The starting design is a 125-residue nanobody that sits against a DUF7668 domain-containing protein, covering a patch of strands and the acidic loops beside them. The structures and binding effects described here all come from computation, and none has been measured.

Target sequence: MNKIEVEKNEEEELPIPDLWRPTFKAIVNAFVQKNYELSSGINNVNPVLENTAEQIKEYIEDYGEVLIELPDETWNTSVYICYGNYWNVLIDLYTEGEGLSDLVLKAEVRENNTEYLFDIRMVYVP

Starting nanobody: EVQLQASGGGFVQPGGSLRLSCAASGYISKYYVIGWFRQAPGKEREFVSAISSPLRNRTYYADSVKGRFTISRDNSKNTVYLQMNSLRAEDTATYYCAPKDGDLDTYYPENYAYWGQGTQVTVSS

A model of the two together, with the target as the first chain:
């Protein structure tokens, strides 16, 4: 399958491209199962470093609500923006009791030949 | 480069209300978090409230103002508003608004740039 071009607009945040959405859903599903290291591997997602996985676990488990799989509503508020040679991505996370939570997943995406390579950076509250 | 200008301050009795406006001298970027801060004499500038870009649709409040202040955005007027209700003497300060890239570390004034002139709010009994 040919790579679909993702807009390189350094001037504005844009909604998450459809082609990235399955990857983010897979990442968050792994977090729902408490697999913060992504130990089973996800296509085009780099390994999550031990200290990063610990940070993510701490924020998610200490949050006080139960993380759930990403609903379609997240695509209305989750965004990306081009930072020159990579894209910065913010994904709104959802919990069972709240729906939209205060938790945000931060990731970076880079081009790698005909594919996109994903790096998980952190989970945080703004 | 954008610079935001705060206006709408004034004198008000405790329990009263004011609405502050934050207008851009240039185009408000969809990237910017717009934050409100305040500074009383002899104190450091402290966070009051912030609103994210329209796509993010998030609002942030200091604990001291939650339930009393409401931040909003009118994109057609390139303006952010801070509705301040149930004002207290402790809310007396110069209020500033400023833009920021992204929403990481939203509460810290050092992460904002392009400060404009502030607007004085005085709440006196």
């Amino acid at each position: 399958m040919n790579k679909i071009e993702v807009e390189k607009n350094e001037e504005e945040e844009l909604p998450i491209p459809d082609l990235w959405r399955p990857t983010f859903k897979a990442i968050v599903n792994a977090f729902v199962q408490k697999n913060y290291e992504l130990s089973s591997g996800i296509n085009n997602v780099n390994p999550v470093l031990e200290n990063t996985a610990e940070q993510i676990k701490e924020y998610i488990e200490d949050y006080g609500e139960v993380l759930i799989e990403l609903p379609d509503e997240t695509w209305n508020t989750s965004v990306y923006i081009c930072y020159g040679n990579y894209w910065n991505v913010l994904i709104d996370l959802y919990t069972e009791g709240e729906g939209l939570s205060d938790l945000v997943l931060k990731a970076e995406v880079r081009e790698n030949n005909t594919e996109y390579l994903f790096d998980i950076r952190m989970v945080y509250v703004p | 480069e954008v610079q935001l200008q705060a206006s709408g301050g004034g004198f008000v009795q405790p329990g009263g209300s004011l609405r502050l406006s934050c207008a851009a001298s240039g185009y408000i970027s969809k990237y910017y978090v717009i934050g409100w801060f305040r500074q009383a004499p002899g104190k450091e500038r402290e966070f009051v409230s912030a609103i994210s870009s329209p796509l993010r649709n998030r609002t942030y409040y200091a604990d001291s103002v939650k339930g009393r202040f409401t931040i909003s955005r009118d994109n057609s007027k390139n303006t952010v508003y801070l509705q301040m209700n149930s004002l207290r003497a402790e809310d007396t300060a110069t209020y500033y608004c400023a833009p920021k890239d992204g929403d990481l570390d939203t509460y810290y004034p050092e992460n904002y740039a392009y400060w404009g002139q502030g607007t004085q709010v005085t709440v006196s009994s």

CDR2 supplies most of the initial interface. Its Arg56 and Arg58 form salt bridges with target Asp92, Ser53 hydrogen-bonds to target Glu13, and Leu55 rests against target Leu14 and Val79. In CDR1, Tyr31 lies on target Glu13 and Ile81, while framework Tyr60 meets target Pro126.

The first mutant, D103W, replaces a CDR3 aspartate that only grazes target Leu90 and Tyr124. Predicted affinity is lower than for the start, which remains the baseline. No reliable binding mode emerges, perhaps because an indole is too bulky for this spot.

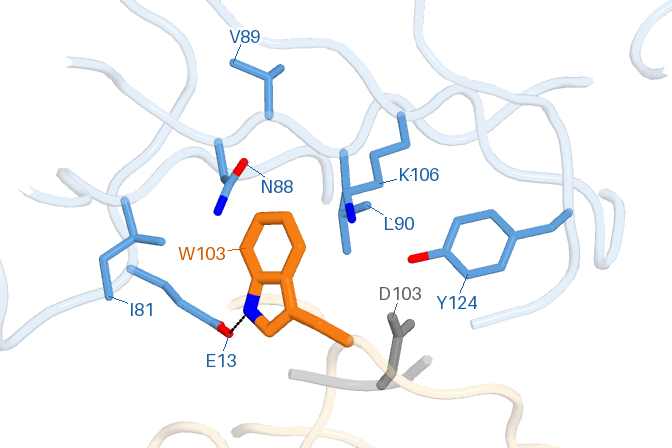
D103W is shown with the old side chain in gray, the new one in orange, and target residues including Leu90 and Tyr124 in blue. Throughout, dashed lines are the polar contacts of just the one model drawn; the discussion ignores those that don't recur across predictions.

R56N, R58Y and D103M change that same aspartate along with both arginines that pair with target Asp92. The combination is expected to hurt, and the nanobody's placement becomes uncertain. Lost charge pairing is a plausible cause, though the substitutions cannot be judged separately.

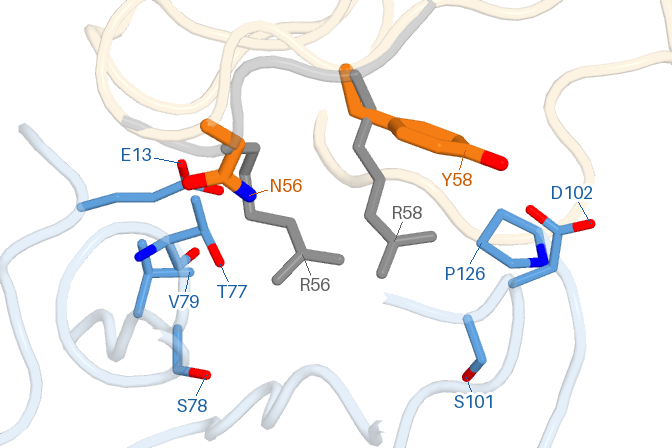
R56N and R58Y are laid onto the earlier pose, near target Thr77, Val79 and Ser101.

S53R puts a long cation in place of the serine bonded to target Glu13. Predicted affinity is lower, with no convincing pose. An arginine beside a glutamate looks attractive, but there may be room here only for a short hydrogen-bonding group.

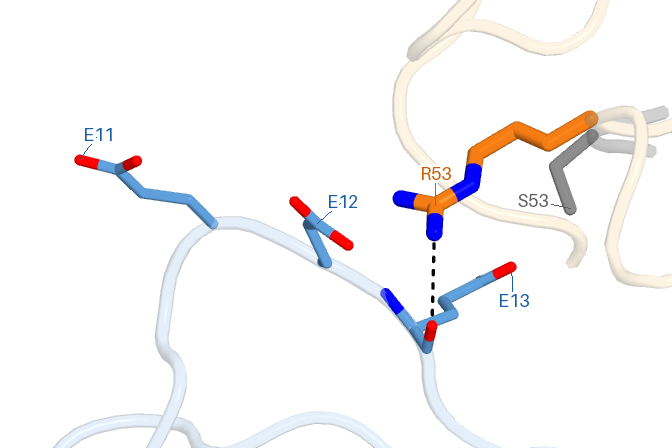
S53R appears beside target Glu11, Glu12 and Glu13.

Y31R exchanges the CDR1 ring lying on target Glu13 and Ile81 for arginine. Predicted affinity is much higher, and this mutant becomes the baseline. Arg31 keeps the contact with target Ile81 and now reaches Glu11. Its aliphatic stem probably satisfies the isoleucine while its charged tip suits the target's run of glutamates.

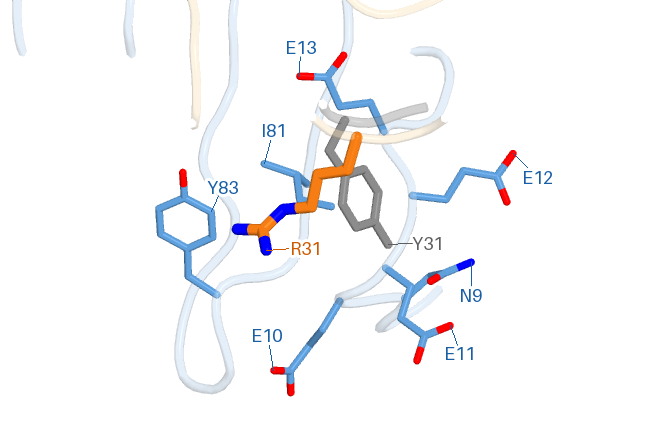
Y31R is shown with target Glu10 through Glu13 and Ile81.

D103G, L104P and N111T come together in CDR3. In the baseline, Asp103 hydrogen-bonds to target Tyr124 and lies against it and Pro126, Leu104 leans on the same tyrosine, and Asn111 has no lasting target contact. The set is expected to help, and all three are carried forward. Gly103 just brushes target Leu90 and Tyr124, Pro104 covers target Met122 as well as Tyr124, and Thr111 stays out of the interface. Glycine followed by proline may shape a better-fitting turn, but no single substitution can take the credit.

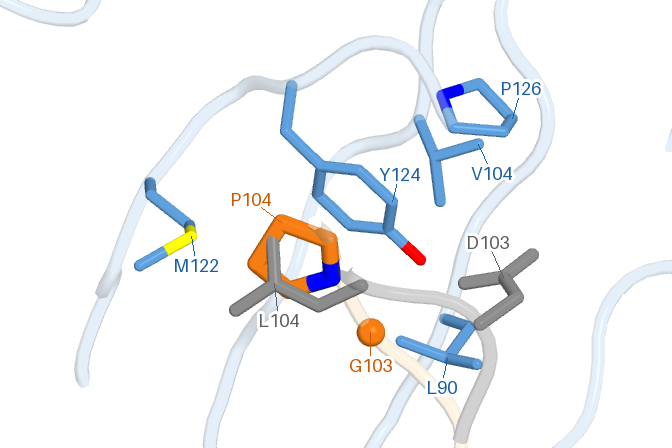
D103G and L104P are drawn with target Leu90, Met122, Tyr124 and Pro126.

D101S shortens the CDR3 residue that hydrogen-bonds to target Tyr83. This is expected to hurt badly, and the complex has no dependable geometry. Serine may lack the reach or charge to hold that tyrosine's hydroxyl.

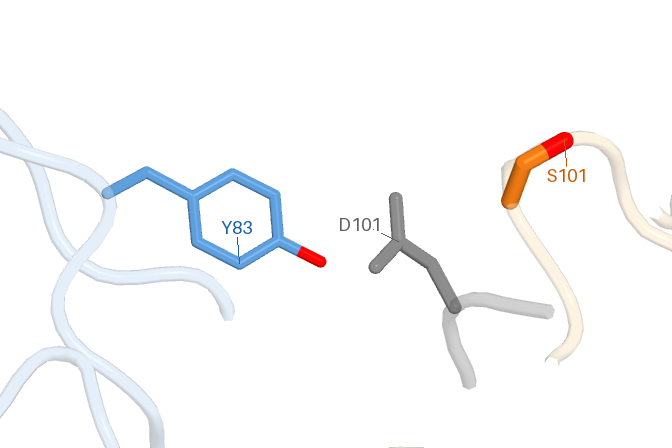
D101S is superimposed on the earlier pose beside target Tyr83.

P104G removes the ring that rests on target Met122 and Tyr124. Predicted affinity is far lower. Gly104 only skims target Tyr124 and Pro126, and over in CDR1, Lys30 loses its main-chain hydrogen bond to target Glu13. The proline likely supplies both nonpolar surface and loop stiffness.

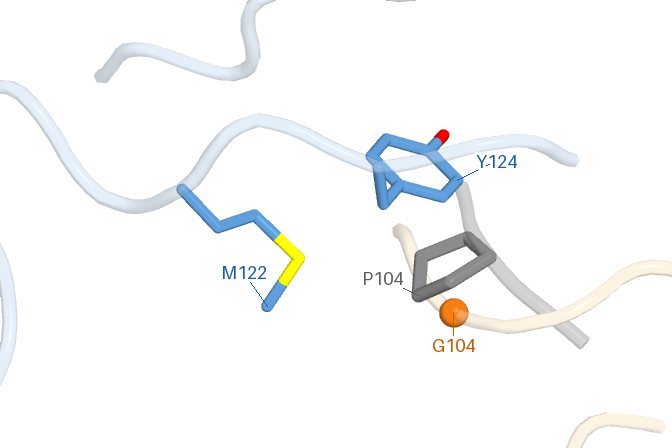
P104G is shown with target Met122 and Tyr124.

R56K keeps the charge of a residue that pairs with target Asp92, bonds to the backbone of Thr77 and lies across Val79 and Leu90. The substitution is expected to hurt severely, and no trustworthy pose results. Charge alone seems insufficient: arginine's flat guanidinium can bridge partners in a way that lysine's amine may not.

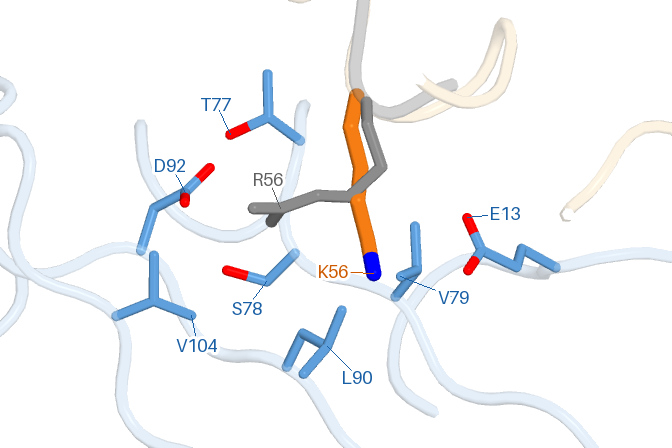
R56K is overlaid on the earlier pose among target Thr77, Val79, Leu90 and Asp92.

S53G, R58K and D101Y alter the binder's links to target Glu13, Asp92 and Tyr83, respectively. Predicted affinity is much lower, and the binding mode is unresolved. With several polar anchors changed at once, the blame cannot be apportioned.

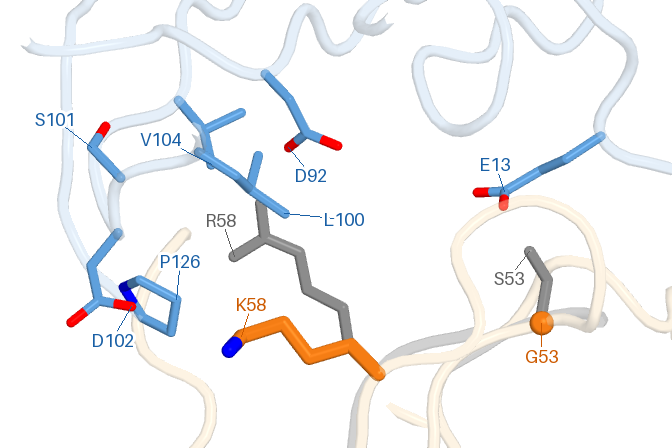
R58K and S53G are placed on the earlier pose, with target Glu13, Asp92 and Asp102.

The next mutant combines S53E, R56G and G102F. Ser53 bonds to target Glu13, Arg56 engages target Thr77 and Asp92, and Gly102 lightly touches target Asn88 and Leu90. Together they are expected to hurt greatly, leaving no clear docking arrangement. Adding a carboxylate and deleting an arginine probably both sit poorly with so acidic a surface.

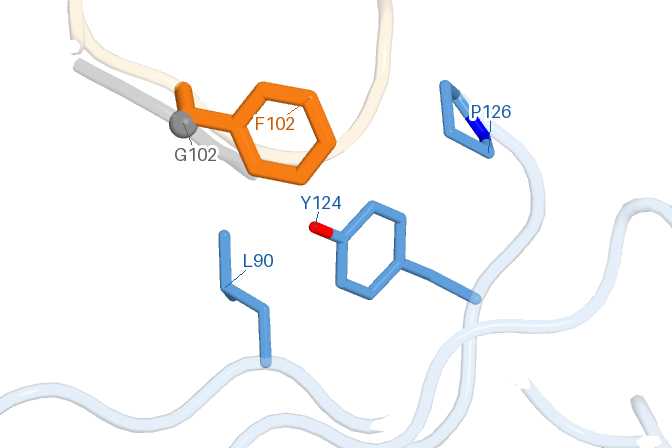
G102F is drawn with target Leu90, Tyr124 and Pro126.

Y27L, R58A and G103S replace a CDR1 tyrosine lying on target Glu11, an arginine paired with target Asp92, and the glycine near target Leu90 and Tyr124. Predicted affinity is far lower. Without a credible pose, the missing salt bridge is only a suspect.

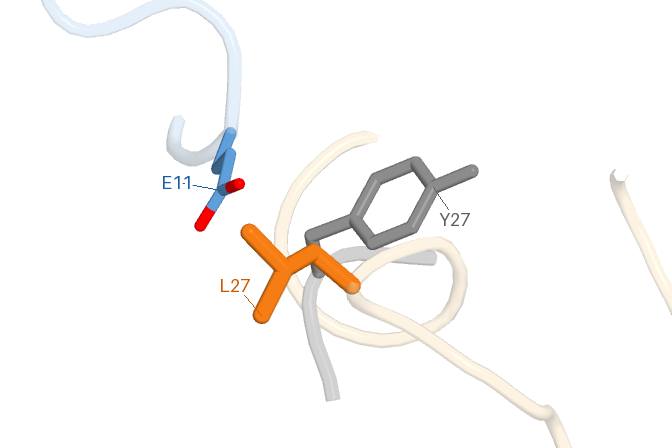
Y27L is laid onto the earlier pose next to target Glu11.

K30L, G102L and D105I each introduce a branched hydrophobic side chain. Lys30 lies along target Glu12 and bonds main chain to main chain with Glu13, while Gly102 brushes target Asn88 and Leu90, and Asp105 brushes target Pro126. This mutant is expected to hurt a great deal and cannot be placed reliably. Losing a cation by the acidic loop or crowding CDR3 could each contribute.

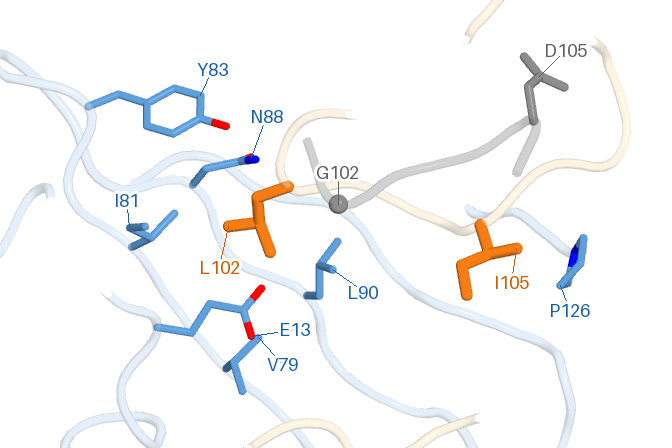
G102L and D105I appear with target residues including Asn88, Leu90 and Pro126.

D105G, on its own, removes the aspartate side chain that skims target Pro126. Predicted affinity is higher, and the substitution joins the baseline. Gly105 makes the same glancing contact, so its own contacts do not explain the gain. Less negative charge or a freer backbone might.

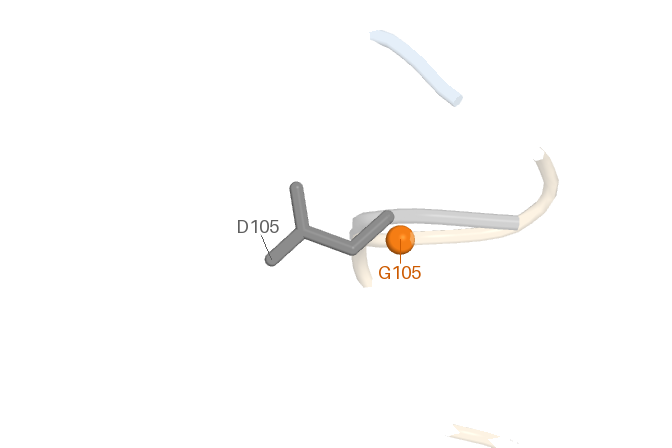
D105G is shown with no target residue close enough to draw.

Y27N puts a small amide where the tyrosine rests on target Glu11. Predicted affinity is essentially unchanged, and the baseline keeps Tyr27. Asn27 hydrogen-bonds to the same glutamate, apparently an even trade for the packing.

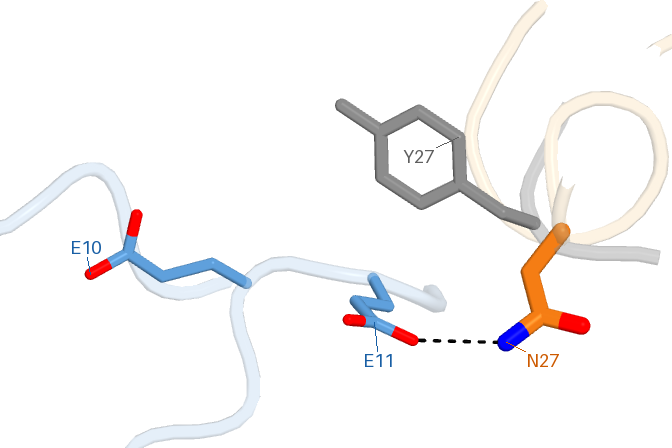
Y27N is drawn beside target Glu10 and Glu11.

R31H replaces the arginine that, in the current baseline, bonds to the backbone of target Glu10 and lies on Ile81. It is expected to hurt considerably. His31 hydrogen-bonds to target Glu13 and Asn88 and nestles against Glu13, Ile81 and Leu90. Elsewhere, however, the binder's Lys30 loses its main-chain bond, and its Pro104 and Thr106 come away from target Met122 and Pro126. The new local contacts seem to come at the expense of the wider fit.

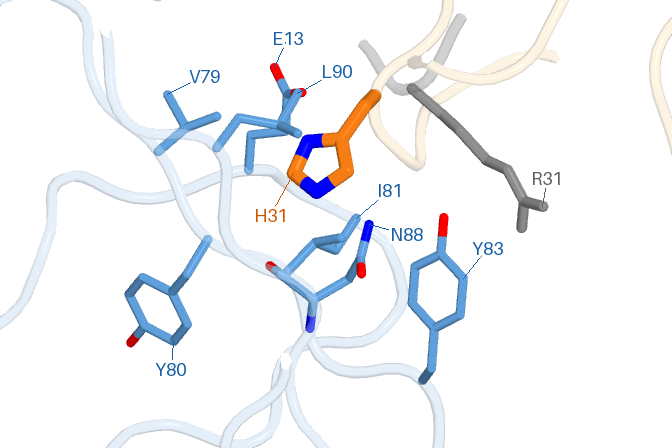
R31H is shown with the old binder laid onto the new pose, near target Glu13, Ile81, Asn88 and Leu90.

R31M offers a long, uncharged chain in place of that arginine between target Glu10 and Ile81. Predicted affinity is much lower. Met31 settles on target Ile81 and Leu90 and the nanobody shifts, losing the Lys30 main-chain bond and the contact of its Tyr107 with target Pro126. Length without a cationic tip appears inadequate to hold the acidic loop.

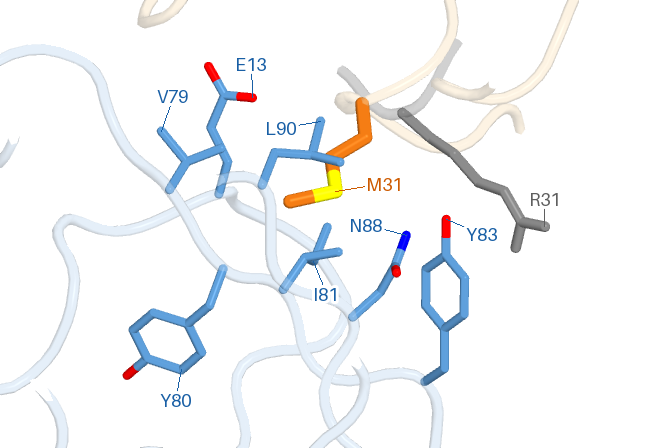
R31M appears near target Ile81 and Leu90, with the old binder superimposed on the new pose.

Y27R, R31F and L55I change the tyrosine on target Glu11, the arginine at target Glu10 and Ile81, and the leucine against target Leu14, Pro15 and Val79. They are expected to hurt substantially. Arg27 still meets target Glu11 and Ile55 adds target Glu13 and Thr77 to its neighbors, but Phe31 hardly reaches Glu13. As the binder moves, its Ser29 gains a bond to the target Glu11 backbone, while Lys30 leaves target Glu12 and Glu13 and Arg58 leaves target Leu100. Given the single mutants, losing Arg31 is a likely contributor.

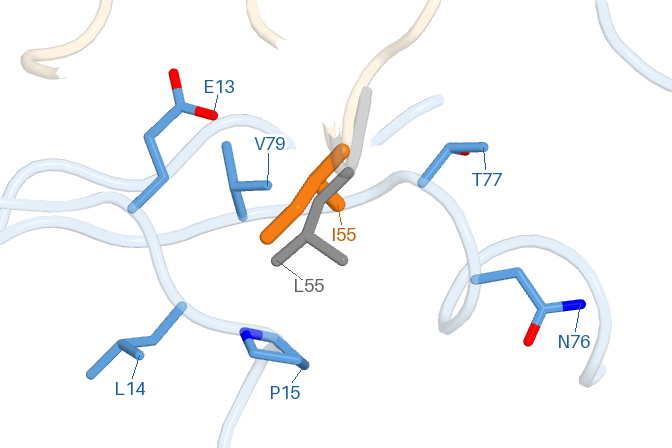
L55I is shown among target Leu14, Pro15, Thr77 and Val79.

Y27H, R58Y and G103F place a new aromatic side chain in each CDR. In the baseline, Tyr27 contacts target Glu11, and the Gly103 backbone bonds to target Tyr124. Arg58 pairs with target Asp92 and Asp102, lies on Leu100 and bonds to the Ser101 backbone. Predicted affinity is far lower, with no well-defined complex. Tyrosine cannot reproduce those salt bridges, and phenylalanine may distort the CDR3 turn, although neither effect is isolated.

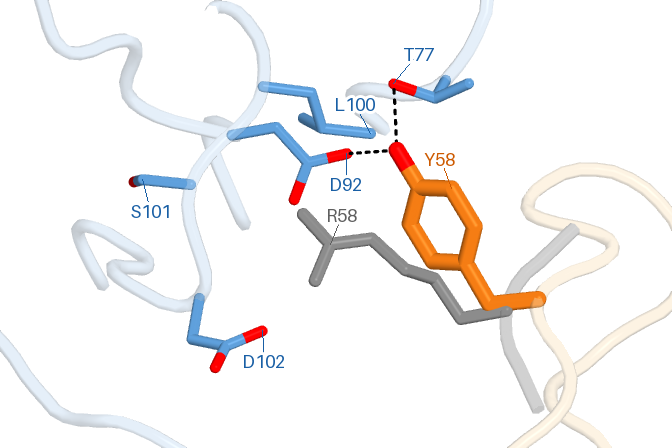
R58Y is drawn with target Asp92, Leu100, Ser101 and Asp102.

The best design overall carries Y31R, D103G, L104P, D105G and N111T. Its predicted affinity is much higher than that of the start, and its interface is modelled with confidence.

Final nanobody: EVQLQASGGGFVQPGGSLRLSCAASGYISKRYVIGWFRQAPGKEREFVSAISSPLRNRTYYADSVKGRFTISRDNSKNTVYLQMNSLRAEDTATYYCAPKDGGPGTYYPETYAYWGQGTQVTVSS

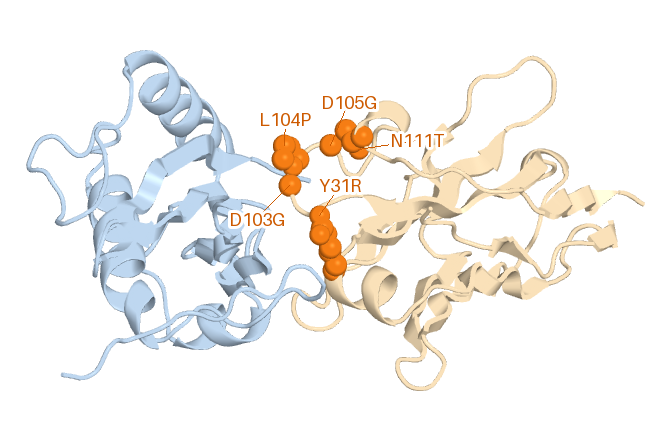
The whole final complex is shown with the target in pale blue, the binder in pale orange, and side chains that differ from the start as orange spheres.

For this target, the predictions favor a binder with precisely placed arginines. Arg31 spans target Ile81 and the glutamate-rich loop, where binder Lys30 adds a main-chain bond, and Arg56 and Arg58 converge on target Asp92. Tyrosine, histidine and methionine are poorer at position 31, as is lysine at 56; the case for Arg58 rests on its contacts and on combined substitutions. Around these, the models favor a small polar Ser53 for target Glu13, an aliphatic Leu55 by target Val79, and Asp101 for target Tyr83. Binder position 27 accepts either tyrosine or asparagine.

Over target Met122, Tyr124 and Pro126, the preference is for a compact Gly103, Pro104, Gly105 stretch in CDR3, with Thr106, Tyr107 and framework Tyr60 gathered on the target proline. The predictions argue against removing the binder's proline or adding bulk at its positions 102 and 103, though 102 changes only alongside other positions. They also discourage making the binder more positive indiscriminately, since adding arginine at 53 and removing aspartate at 101 are both expected to hurt.